# Substitutions in a minibinder against bacterial methylmalonyl-CoA epimerase

The binder covered a surface of bacterial methylmalonyl-CoA epimerase formed from strands, helices and loops, where hydrophobic residues and histidines lay among many charged side chains. The starting design, 85 residues long, met this surface mainly through its third helix.

Target sequence: MLKRINHIALVVPELDSAKRFWIDVMGLPLEQEEHVAEQRVDVAFMPLDGTNIELLKPTDGESGVAKYLDRRGPGMHHICFEVDDIDAALVELRNASVPLIDEEPRSGHDGKQYAFIHPKGTGGVLVELYQINP

Starting binder sequence: SAFIRALKAVVKEIEELLKQADEKDEVFKEIRKEFKEAVKPVEKFEREIENGEETEDEIPLIFYAFDNFLFSIRKYLREELEARQ

The predicted pose of the binder on its target:
Amino acid sequence: MLKRINHIALVVPELDSAKRFWIDVMGLPLEQEEHVAEQRVDVAFMPLDGTNIELLKPTDGESGVAKYLDRRGPGMHHICFEVDDIDAALVELRNASVPLIDEEPRSGHDGKQYAFIHPKGTGGVLVELYQINP
Amino acid sequence: SAFIRALKAVVKEIEELLKQADEKDEVFKEIRKEFKEAVKPVEKFEREIENGEETEDEIPLIFYAFDNFLFSIRKYLREELEARQ
Repeated sequence: MLKRINHIALVVPELDSAKRFWIDVMGLPLEQEEHVAEQRVDVAFMPLDGTNIELLKPTDGESGVAKYLDRRGPGMHHICFEVDDIDAALVELRNASVPLIDEEPRSGHDGKQYAFIHPKGTGGVLVELYQINP
Repeated sequence: SAFIRALKAVVKEIEELLKQADEKDEVFKEIRKEFKEAVKPVEKFEREIENGEETEDEIPLIFYAFDNFLFSIRKYLREELEARQ
């Protein structure tokens, strides 16, 4: 089912201080910074061996990232795994009685498909499945 | 809860924007279809919170998943409405 880890998302209140740790101290490259308006975040992408460490900074106080930050503080938010066939992956998860947030894959503006697994089925971790290639 | 109220506010805003959308326009027909499917799991989430089936640690994570989707629909709908002015 799983191909690889696509990214690990971390919620931070400020990008500059987090980047000092990950880039200046830990030596990760900064591949890209992007304002993602539909998610109301600024994102820093820091690759390591084909997996991105993604820093998510909320750009307004009402988004899901902002509310997570307010409720739980900065830290790990979700893990995203790549799959070859997201429809088949969701069928296998349903057959295993794993609770899903998304029963069907959703398409982003980039045309790629994703779905979230409910954290009560993962031991408390928000898990994203992501299909890059149709 | 505050999370459910926030989701319902976005749902209501999308409903108001859709009143401005031409019912015969194929793009708006597709947005209405996608929105209708997005509302179903929000209603399920509301029931689960009311029934005590969700833990406090899980709620912000589930909210993030729904909020991003609803915001994306709203943003796309606003863009398409503006393009037709």

All structures were predicted, and each effect came from comparing computed assessments of the interface, not from measurement. Every step modified the best design so far, called the reference.

## E54V/F69Y

E54V/F69Y outperformed the starting design in silico and became the reference. Binder loop position 54 gave up a hydrogen bond to target H118, while Y69 rested against target R106 as the phenylalanine had. Elsewhere, binder E58 and R74 gained salt bridges to target K120 and E38, and binder D67 lost one to target R40. Neither substitution could be credited alone.

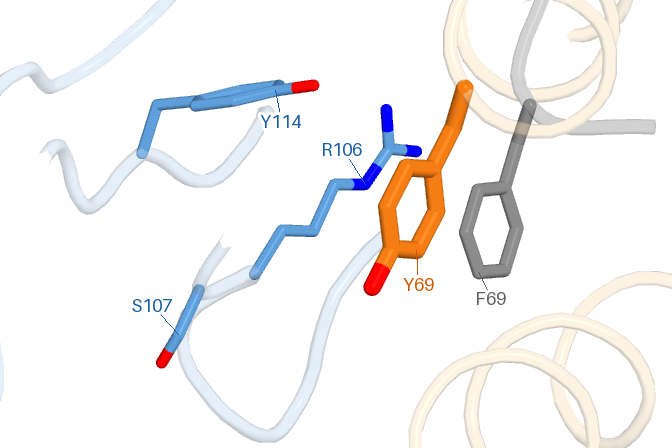
F69Y near target R106, S107 and Y114, with the old side chain gray, the new one orange and target residues blue. The close-ups each come from a single predicted structure, whose polar contacts are dashed; the discussion ignores those that don't recur across predictions.

## F3Y/I62D

The model rated F3Y/I62D far less likely to bind and could not place it reliably. In the reference, binder F3 lay against target K67, and binder I62 against target I101, H118 and P119. Burying a carboxylate in that largely nonpolar patch was a plausible cause, although F3Y may have contributed.

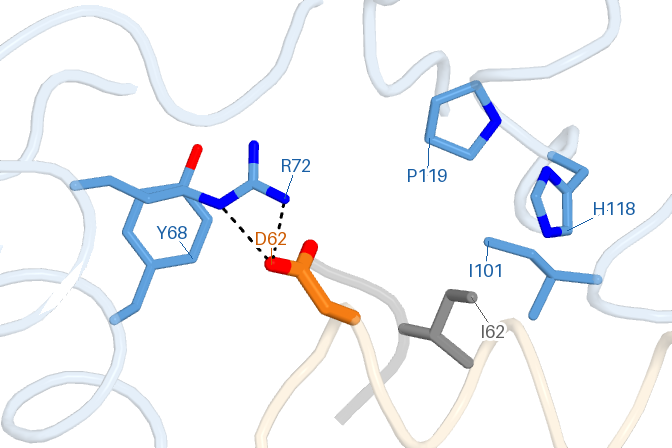
I62D with target I101, H118 and P119.

## F3L

F3L performed about as well as the reference in silico and was not retained. Leucine preserved the first helix's contact with target K67, suggesting that an aromatic ring was unnecessary there.

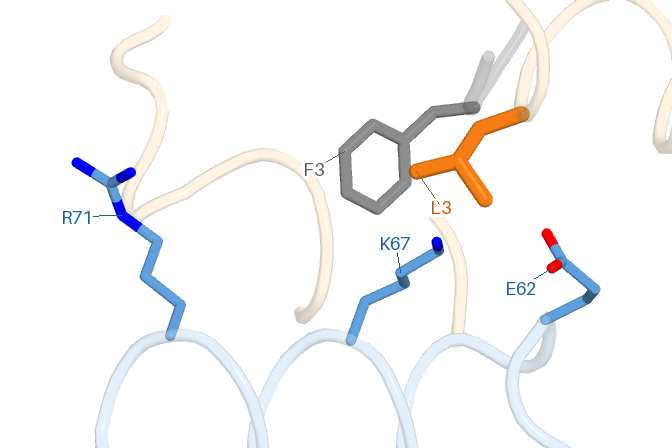
F3L beside target E62, K67 and R71.

## L61Q/I62Y

L61Q/I62Y was expected to be a much weaker binder. Binder L61 had nestled among target Y68, H77, P119 and L126, next to the patch occupied by binder I62. A polar amide and a bulky ring probably suited these sites poorly, but no dependable complex emerged to show how.

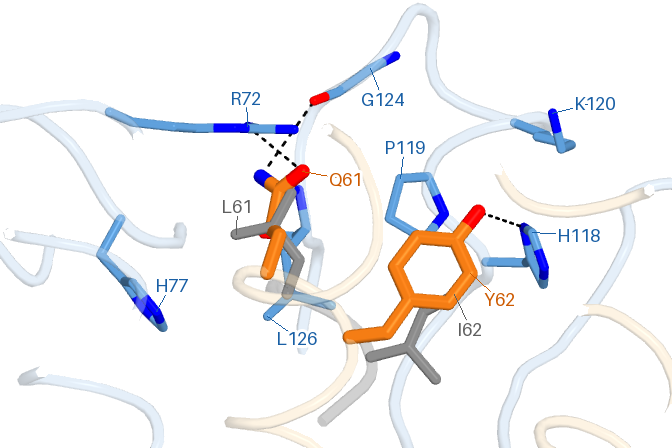
L61Q/I62Y among target H77, H118, P119 and L126.

## Y64E

Y64E underperformed in silico, and its position on the target was uncertain. The tyrosine had extended from the third helix to target V65, H77 and H78. Glutamate presumably sacrificed the ring's broad contact surface while bringing charge into a sheltered site.

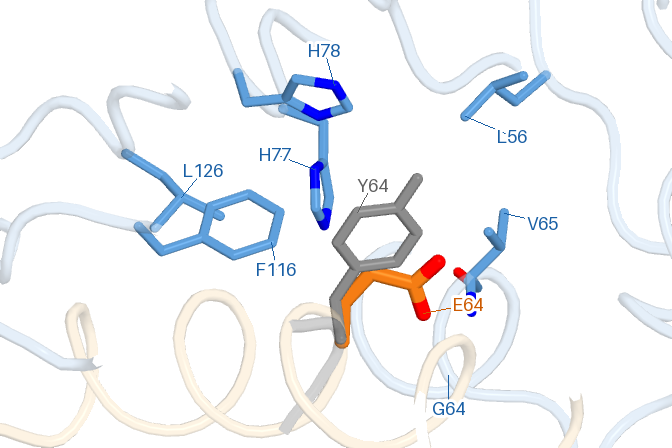
Y64E with target V65, H77, H78 and F116.

## E58R/F63M

With E58R/F63M, binding became far less likely by the model, which found no convincing arrangement. Binder E58 had formed a salt bridge with target K120, and binder F63 had covered target G64 and K67. Charge repulsion, loss of the flat ring, or both could have been responsible.

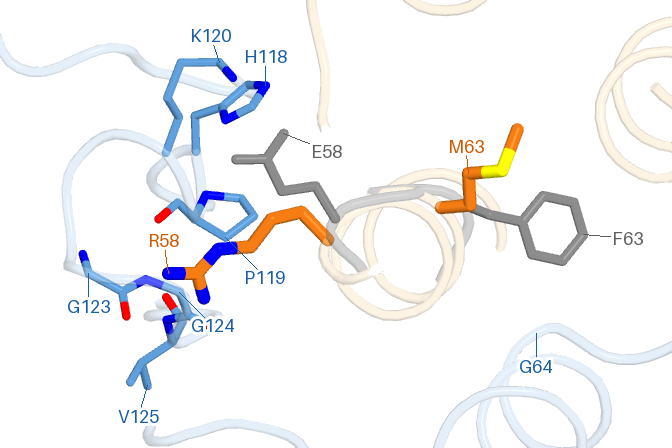
E58R/F63M, laid onto the earlier design's pose, near target G64, P119 and K120.

## V54A

V54A left predicted binding essentially unchanged, so valine stayed. It had only grazed target H118 and K120, and alanine made no consistent contact, implying that the valine contributed little packing.

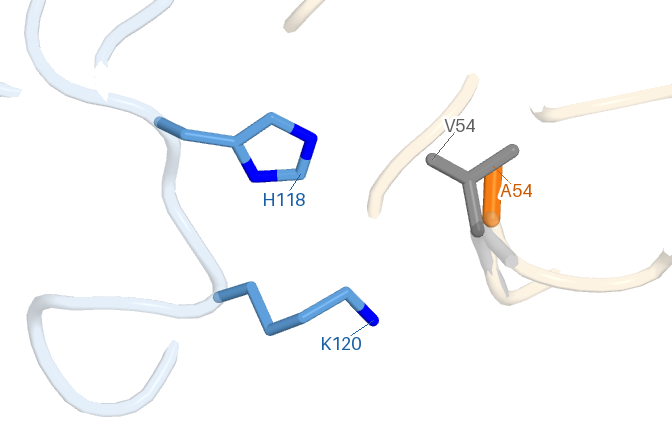
V54A near target H118 and K120.

## E53A

E53A roughly matched the reference in silico and was set aside. This loop residue hydrogen-bonded to target K120 through its own backbone, an interaction that alanine preserved.

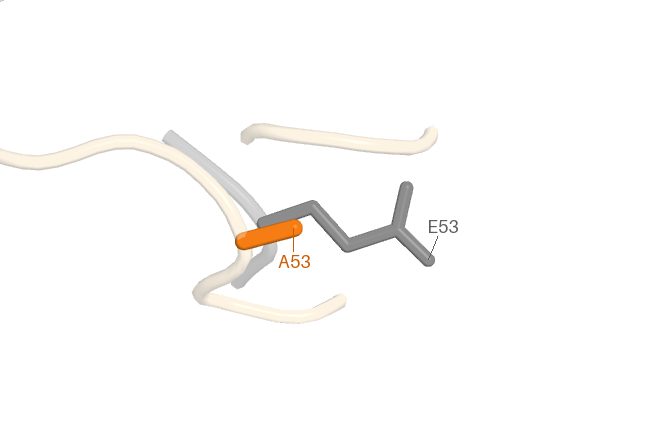
E53A, with no target residue close enough to be drawn.

## D67T/F71K

By the model, D67T/F71K was about as likely to bind as the reference, which remained in place. Threonine lost the hydrogen bond from binder D67 to the backbone of target G64. Lysine kept the phenylalanine's contact with target Q39 and added a hydrogen bond to the backbone of target E38. The changes may have offset each other, or both may have been minor.

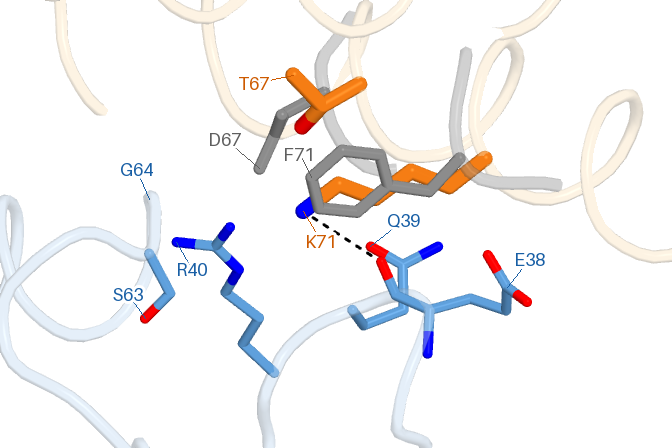
D67T/F71K with target E38, Q39, R40 and G64.

## E53L

E53L made no appreciable difference to predicted binding and was not kept. Leucine merely brushed target K120, and the backbone hydrogen bond disappeared, so that bond appeared dispensable.

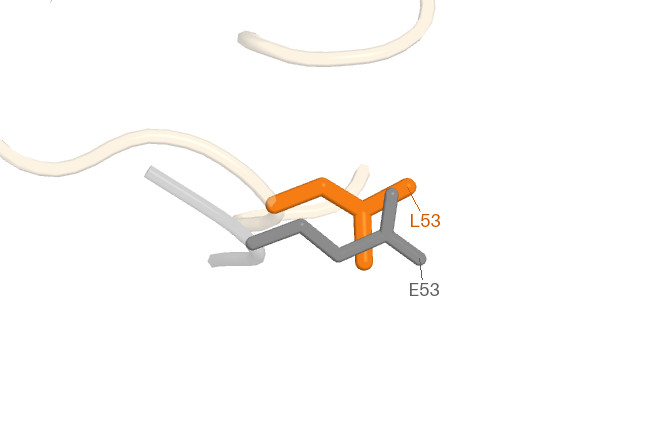
E53L, with no target residue near enough to appear.

## V54K/Y69E

V54K/Y69E underperformed severely in silico, yielding no trustworthy complex. Lysine introduced a positive charge where binder V54 had skirted target K120, and glutamate removed the ring lying against target R106. Although glutamate can pair with arginine, ring packing may have mattered more; the double substitution left this unresolved.

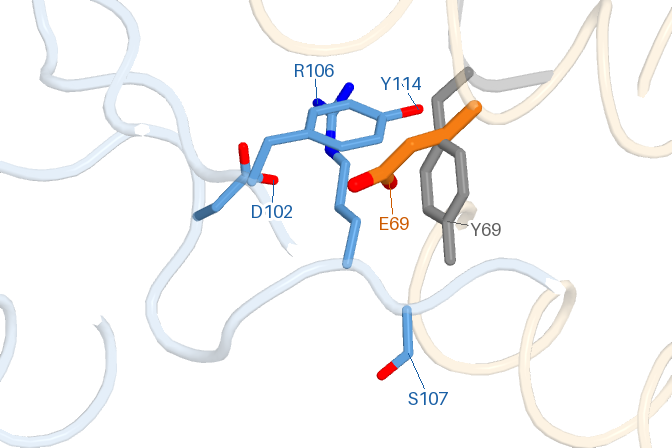
Y69E, laid onto the earlier design's pose, near target D102, R106 and Y114.

## E37K

E37K was expected to be a much stronger binder and became the reference. The glutamate, on the second helix, had made no lasting target contact. Lysine lay against target E104 and hydrogen-bonded to the backbone of target P105, while binder E34 and E48 gained hydrogen bonds to the target's S107 backbone and H118. Reversing the charge near an acidic residue probably helped this helix engage.

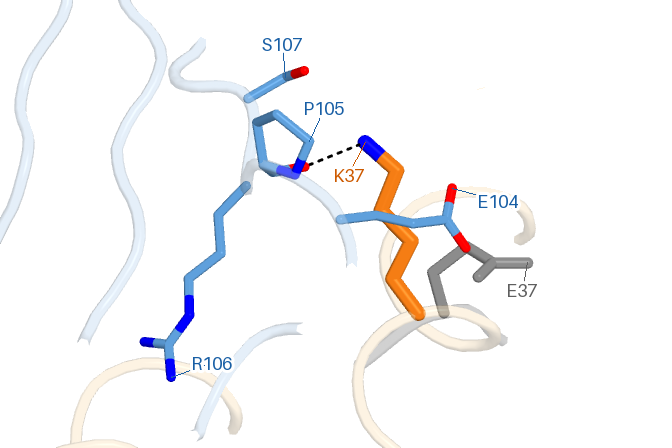
E37K beside target E104, P105, R106 and S107.

## D57E/N68D

D57E/N68D was far less likely to bind, according to the model. Binder position 57 kept its backbone hydrogen bond to target R72, but binder D68 only skimmed target Q39, against which asparagine had packed. Binder Y64 also lost contact with target F116, and binder E48 with target H118. An unpaired charge at position 68 was one possible explanation.

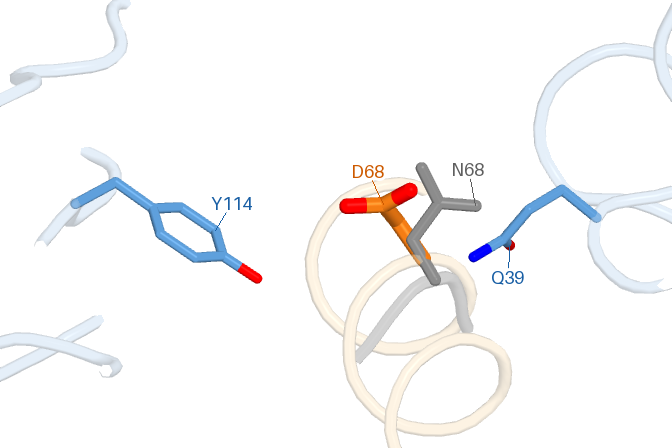
N68D near target Q39 and Y114.

## K37Y/Y69H

A much weaker binder was predicted for K37Y/Y69H. Tyrosine lost the lysine's contacts with target E104 and P105, whereas histidine still met target R106. This pointed toward binder position 37, without excluding a cost from the smaller ring at 69.

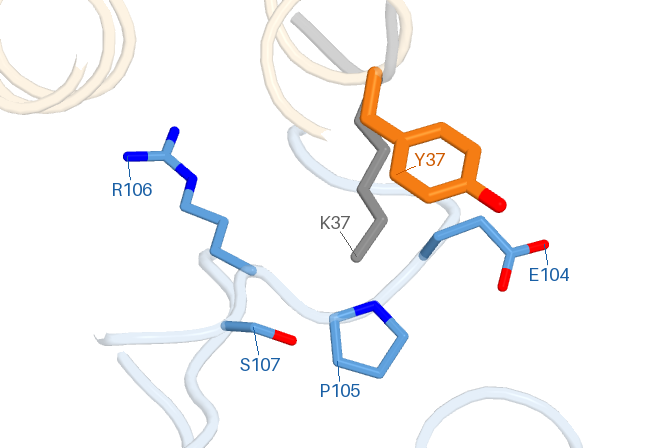
K37Y with target E104, P105 and R106.

## L61D/F71E

L61D/F71E fell far below the reference in silico. Aspartate formed a salt bridge with target R72 but abandoned the leucine's contacts with target Y68 and H77, and binder position 71 shifted from target R40 to Q39. The new ion pair apparently could not compensate for the hydrophobic side chains removed.

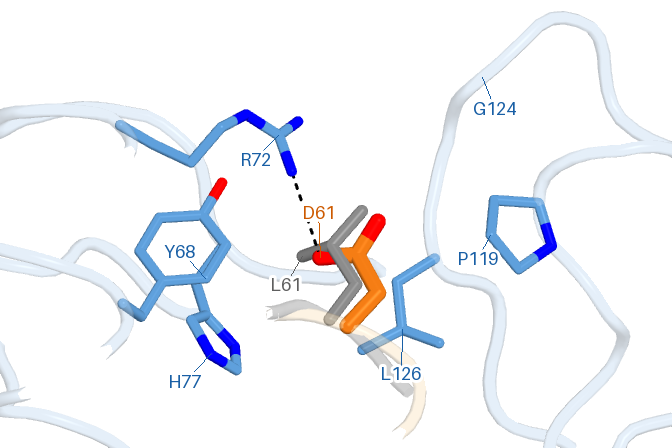
L61D among target Y68, R72, H77, P119 and L126.

## K37R/E53D

K37R/E53D underperformed by a wide margin in silico. Arginine formed a salt bridge with target E104 but lost the hydrogen bond to target P105, while binder D53 kept its backbone bond to target K120. The earlier tolerance at position 53 suggested that lysine's particular fit at 37 mattered beyond its charge, although K37R was not tested alone.

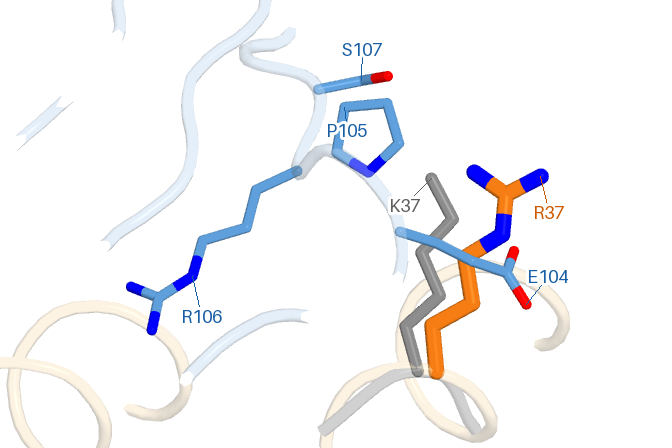
K37R beside target E104, P105 and S107.

## A2E/P60L

A2E/P60L was expected to be a stronger binder and was carried forward. On the first helix, where alanine had made no persistent contact, glutamate formed salt bridges with target K67 and R71. Leucine exchanged proline's contact with target Y68 for packing along target K67, R71 and R72, and binder D57 gained a salt bridge to that R72. Either charge pairing or broader packing could have explained the gain.

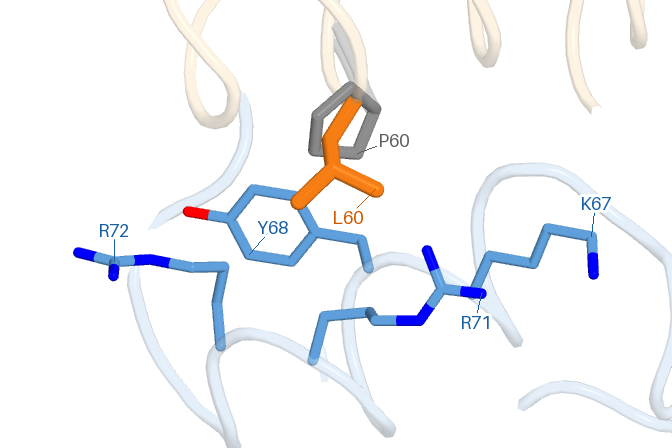
P60L with target K67, Y68, R71 and R72.

## A2E/E37K/E54V/P60L/F69Y

The best design overall combined these substitutions and far outperformed the starting design in silico.

Final binder sequence: SEFIRALKAVVKEIEELLKQADEKDEVFKEIRKEFKKAVKPVEKFEREIENGEVTEDEILLIFYAFDNYLFSIRKYLREELEARQ

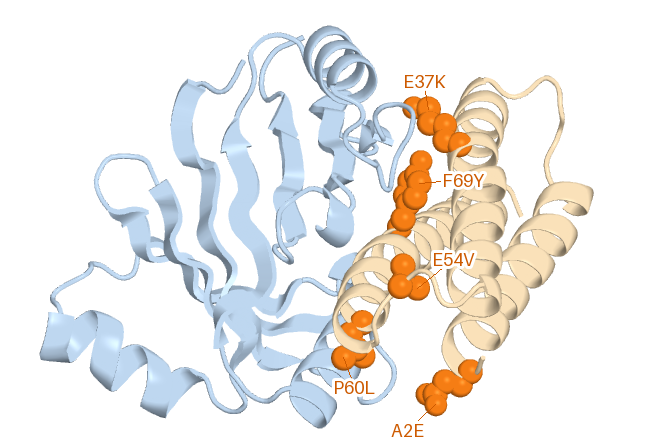
The whole final complex, with the target pale blue, the binder pale orange and side chains that differ from the start as orange spheres.

The predictions favored a hydrophobic core on the binder's third helix, with L61 and I62 against the target surface around I101, P119 and L126, and the ring of binder Y64 against target V65, H77 and H78. Around it, the best design kept rings at binder positions 63 and 69 and a neutral amide at 68. Of these positions, only 64 was varied alone.

At the rim, the clearest preference was for lysine at binder position 37, reaching target E104 and the P105 backbone. Paired substitutions also supported acidic residues at binder positions 2 and 58, facing target K67/R71 and K120 respectively, and leucine at binder position 60. Binder positions 3, 53 and 54 tolerated the single substitutions tried. The predictions argued against charged or polar replacements in the core, and against assuming that a similar side chain or an added salt bridge would make up for a lost fit.